Antibody recognition of a DUF2093 domain-containing protein

The surface this antibody covers on a DUF2093 domain-containing protein from Alphaproteobacteria has two parts. One is a helical face, where nonpolar and aromatic side chains lie between charged ones. The other is a neighboring patch of strands and loops.

Target sequence: MNSNLEKCAVIELYHGQFKIIEPGDYVLCSITKEKIPLEDLKYWNVDLQEIYSGPDVALKRYKEINEI

Starting antibody Fv: VH: EVQLVQSGAEVKKPGESLKISCKGSGYTFTDYIIGWVRQMPGKGLEWMGIIFPRDSDTRYSPSFQGQVTISADKSISTAYLQWSSLKASDTAMYYCARMDFGSSPLGLDIWGQGTMVTVSS VL: DIQMTQSPSTLSASVGDRVTITCRASQSIGSKLAWYQQRPGKAPKLLIYKASYLQSGVPSRFSGSGSGTEFTLTISSLQPDDFATYYCQHLGYSGTHNTFGQGTKVEIK

All structures and outcomes here come from computation, and none reflects a measured affinity. Antibody residues are marked HC for the heavy chain or LC for the light chain and are numbered sequentially along each, while unmarked residues belong to the target. Each variant is made from and compared with the working design, the best one so far.

The first variant is HC D57F + LC Y49L. HC D57, in CDR-H2, forms a salt bridge with target K63, and the framework residue LC Y49 rests against H15. Computed binding goes down sharply, and no reliable complex emerges. Losing the charge pair is a plausible cause, although the lost aromatic contact may also matter.

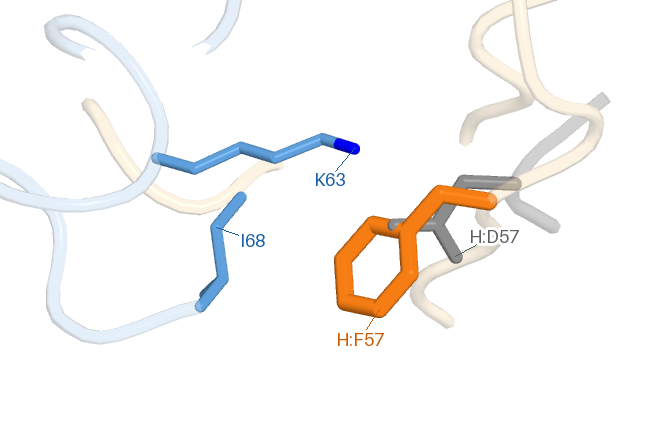
HC D57F is shown near target K63 and I68, with the old side chain gray, the new one orange and target residues blue. Only one of the repeated predictions is pictured each time, with dashes for its possible hydrogen bonds; the discussion ignores those that don't recur across predictions.

In HC R59Y + HC F101S, the CDR-H2 arginine being replaced only grazes I68, whereas the CDR-H3 phenylalanine lies against A58, L59 and Y62 on the helix. The pair is expected to reduce affinity greatly. The antibody cannot be placed with confidence, perhaps because serine is too small and polar to cover that patch.

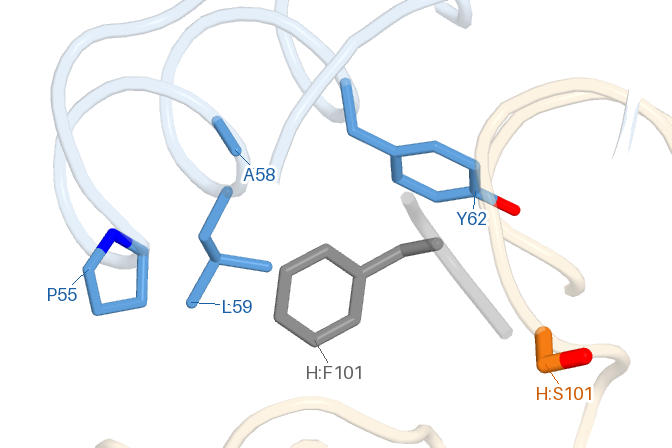
HC F101S is overlaid on the earlier pose beside target P55, A58, L59 and Y62.

HC R59Y alone alters just the glancing contact with I68. Computed binding is essentially unchanged, and the starting design stays. Tyrosine settles against I68 without evident benefit. Its neutrality points to HC F101S as the damaging change in the preceding pair.

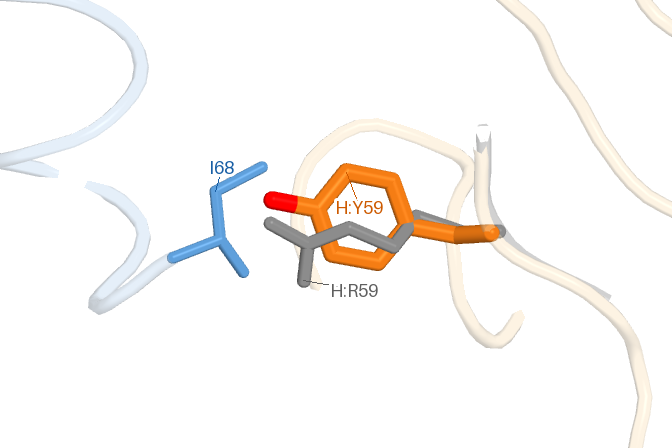
HC R59Y appears beside target I68.

Next comes HC R54Y + HC S104A. HC R54, in CDR-H2, lies along P55 and L59 and pairs with D56, while HC S104, in CDR-H3, brushes H15. Computed binding goes down. Tyrosine contacts P55, D56 and L59 but cannot form the salt bridge, and alanine still hardly reaches H15, so the missing charge is the likelier cause.

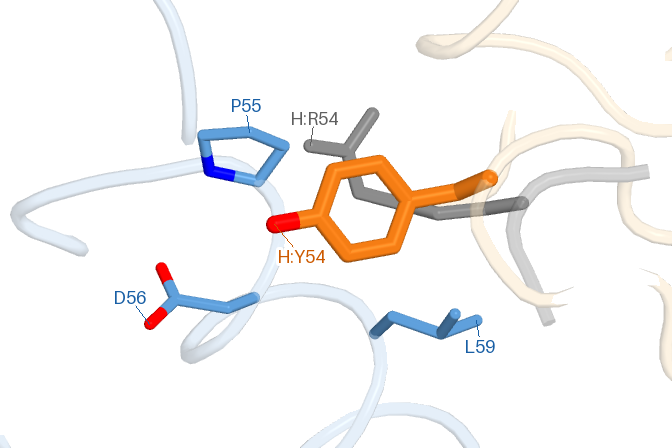
HC R54Y is shown with target P55, D56 and L59.

HC S104G removes the side chain of that same serine at the edge of H15. This change is expected to enhance affinity, and it enters the working design. The glycine backbone hydrogen-bonds to H15, and neighboring HC S103 gains a hydrogen bond to the K42 backbone, though HC D55 loses contact with L59. Glycine's conformational freedom probably lets the loop fit more closely.

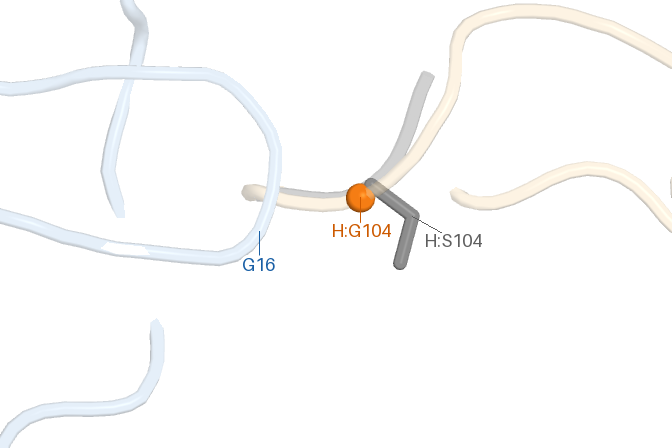
HC S104G is drawn near target G16.

HC D55Y + HC D57E alters both CDR-H2 aspartates that form salt bridges with K63. Computed binding goes down steeply, leaving no dependable pose. Tyrosine removes one charge and glutamate extends the reach of the other, so either could upset the arrangement around the lysine.

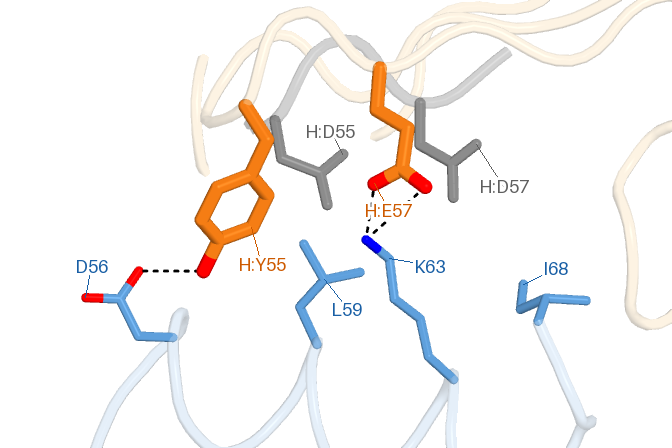
HC D55Y + HC D57E is shown with target D56, L59, K63 and I68.

HC D31E + HC R54F changes a CDR-H1 aspartate that touches and hydrogen-bonds to Y43, together with the arginine paired with D56. The variant is expected to reduce affinity by a wide margin. Glutamate keeps the Y43 contacts and adds a salt bridge to K42, while phenylalanine lies against P55, D56 and L59. A ring again seems a poor substitute for the arginine's charge, though a cost from glutamate cannot be excluded.

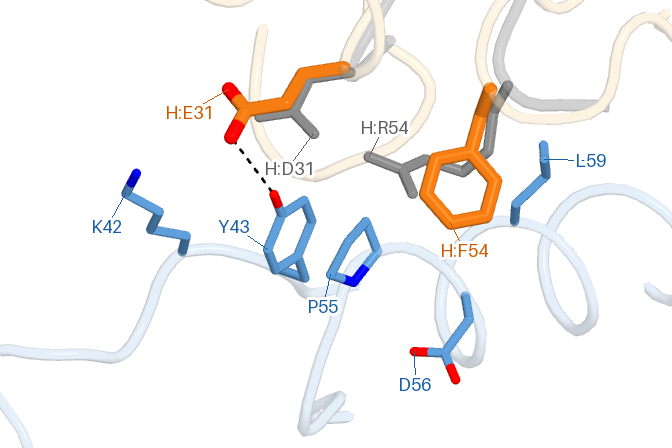
HC D31E + HC R54F appears with target K42, Y43, P55, D56 and L59.

With HC D55S + HC F101L, the changes fall on one partner of K63 and on the ring covering A58, L59 and Y62. Computed binding goes far down, and the binding mode is uncertain. Leucine is nonpolar but lacks the ring's broad face, and serine is uncharged. Either loss could be responsible.

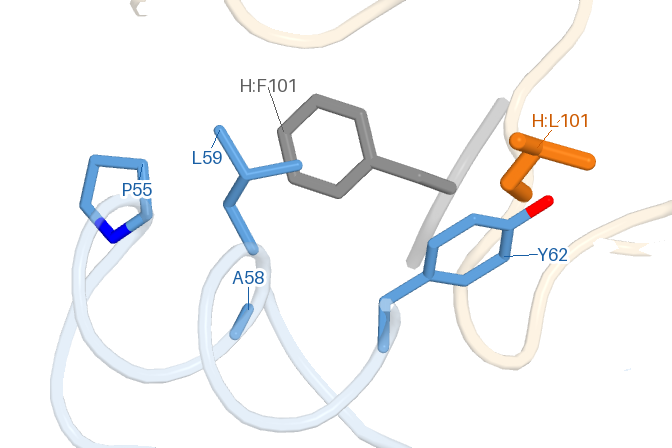
HC F101L is overlaid on the earlier pose near target P55, A58, L59 and Y62.

HC D31V + HC S103D replaces the aspartate bonded to Y43 and a CDR-H3 serine that touches W44 and hydrogen-bonds to the backbones of G16 and K42. Together they are expected to reduce affinity severely. No convincing complex forms in the prediction. Valine has no side-chain hydrogen bond to offer Y43, and a carboxylate may sit poorly near backbone carbonyls.

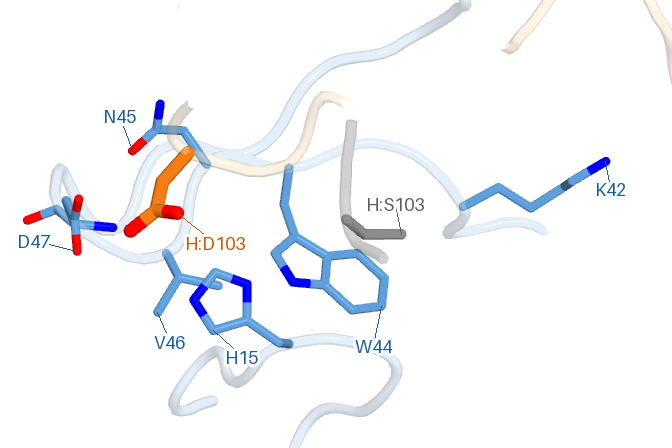
HC S103D is overlaid on the earlier pose among target H15, K42, W44, N45, V46 and D47.

In HC G102T + LC Y93K, the original CDR-H3 glycine scarcely reaches W44, and the CDR-L3 tyrosine leans on Y62 and N66. Computed binding goes up, and both changes are carried forward. Threonine contacts Y43, lysine forms a salt bridge with E67, and HC D55 regains contact with L59. The gain could come from the added packing, the charge pair or both.

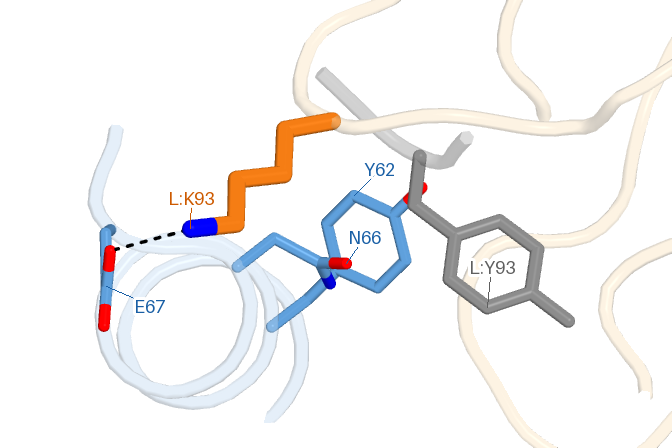
LC Y93K is shown with target Y62, N66 and E67.

HC F52Y + LC Y49D modifies a CDR-H2 ring nestled among L59, Y62, K63 and I68, along with the framework tyrosine against H15. The combination is expected to reduce affinity. The new tyrosine no longer reaches I68, the aspartate makes no lasting contact, and HC D55 slips off L59. Thinner packing at either site could explain the decline.

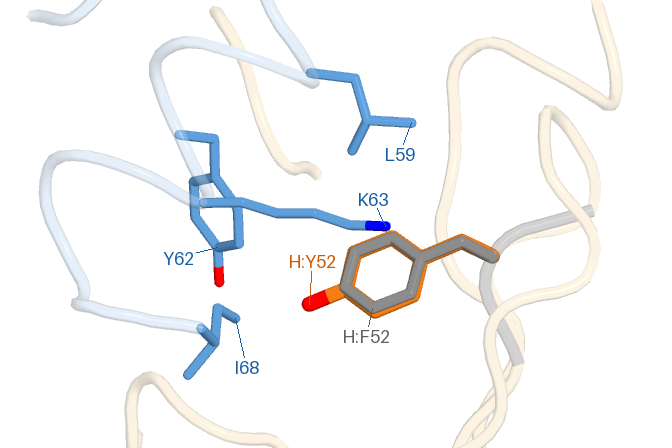
HC F52Y appears among target L59, Y62, K63 and I68.

HC S103N + LC G95L revisits the serine, by now bonded to the backbones of G16, K42 and W44, and changes a CDR-L3 glycine with no stable target contact. Computed binding goes up, and this becomes the working design. Asparagine preserves those bonds and adds one from its side chain to the G16 backbone and one from its backbone to H15. Leucine covers Y62 and I68, while HC R54 packs less against D56 but keeps its salt bridge. A richer polar network and added nonpolar burial may both contribute.

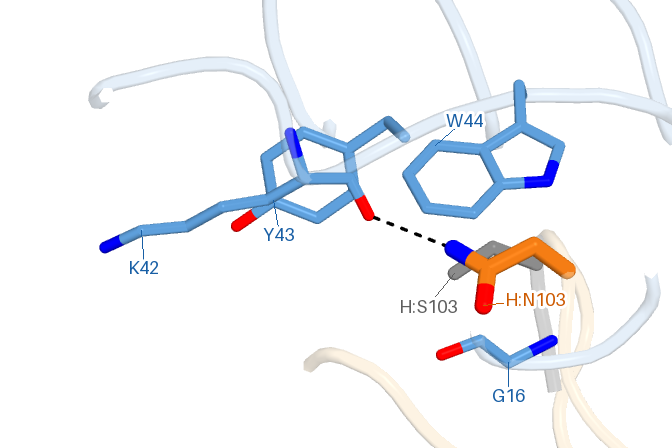
HC S103N is drawn with target G16, K42, Y43 and W44.

HC R54K + HC F101S changes the partner of D56 and the ring over A58, L59 and Y62. Computed binding goes down heavily, with no trustworthy placement of the antibody. Lysine conserves the charge, so suspicion falls mainly on the serine, as before. Whether lysine alone would be tolerated remains open.

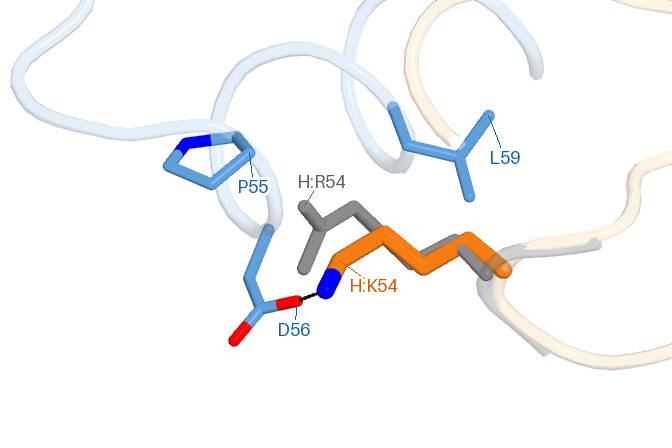
HC R54K is shown near target P55, D56 and L59.

HC D55L + LC Y53T replaces an aspartate paired with K63 and a CDR-L2 tyrosine lying against H15. These changes are expected to reduce affinity greatly. Leucine touches L59 but gives up the salt bridge, and threonine loses H15. HC F52 and HC D57 also stop packing against K63, while HC R59 trades packing on I68 for a bond to its backbone and comes close to K63, a like charge. The damage may therefore spread beyond the changed positions.

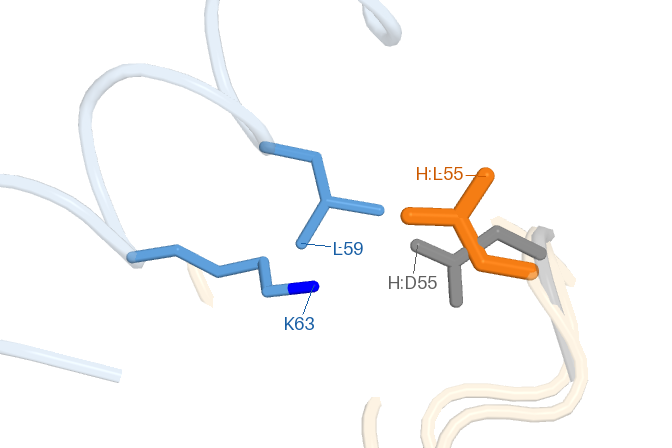
HC D55L appears beside target L59 and K63.

LC S94N + LC L95R changes a CDR-L3 serine that skims N66 and I68 and the leucine covering Y62 and I68. Computed binding holds about level, so the working design is retained. Asparagine makes a backbone-to-backbone hydrogen bond with N66, and arginine hydrogen-bonds to Y62 and N66. Elsewhere, LC K93 gains packing against E67 and LC K50 loses packing against H15. The new polar contacts seem roughly to offset the lost nonpolar ones.

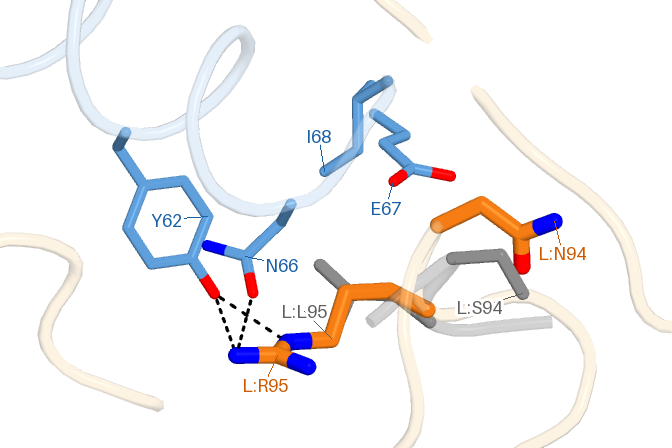
LC S94N + LC L95R is shown with target Y62, N66, E67 and I68.

The best design overall carries HC G102T + HC S103N + HC S104G + LC Y93K + LC G95L. Its interface is confidently predicted, and its computed binding is far above that of the starting antibody.

Final design: VH: EVQLVQSGAEVKKPGESLKISCKGSGYTFTDYIIGWVRQMPGKGLEWMGIIFPRDSDTRYSPSFQGQVTISADKSISTAYLQWSSLKASDTAMYYCARMDFTNGPLGLDIWGQGTMVTVSS VL: DIQMTQSPSTLSASVGDRVTITCRASQSIGSKLAWYQQRPGKAPKLLIYKASYLQSGVPSRFSGSGSGTEFTLTISSLQPDDFATYYCQHLGKSLTHNTFGQGTKVEIK

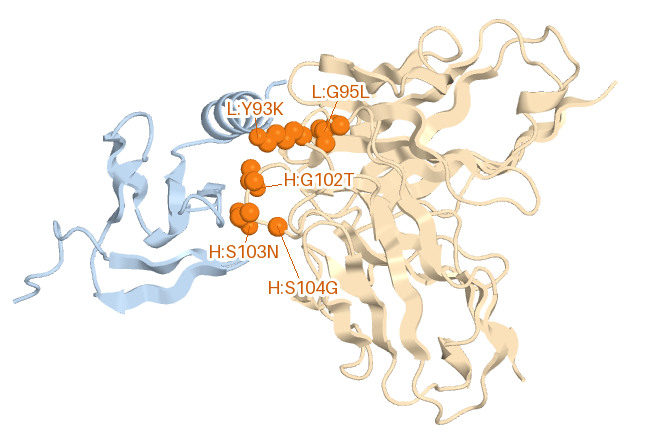
The final complex is shown with the target pale blue, the antibody pale orange and the side chains that differ from the start as orange spheres.

On the helix, the predictions favor a nonpolar center flanked by complementary charges. HC F101 and HC F52 cover L59 and Y62, HC R54 pairs with D56, and HC D55 and HC D57 meet K63. Toward the end of the helix they favor LC K93 and LC L95, though each arrives with a second change. The lysine finishes against N66, so its salt bridge to E67 is not a fixed feature, and the leucine's site also accepts a polar alternative.

On the strands and loops, the predictions favor a CDR-H3 that bonds to the target's backbone, with a neutral amide at HC N103 and flexibility at HC G104, the only gain traced to a single change. HC D31 and HC T102 engage Y43, while HC L106, LC Y49 and LC Y53 surround H15.

The clearest thing to avoid is a small polar residue in place of HC F101. Paired changes also argue against removing the CDR-H2 salt bridges, putting an acid at HC position 103, or stripping the tyrosines from around H15. In these predictions, improvement comes from refining the CDR3 loops while the aromatic center and its flanking charges stay intact.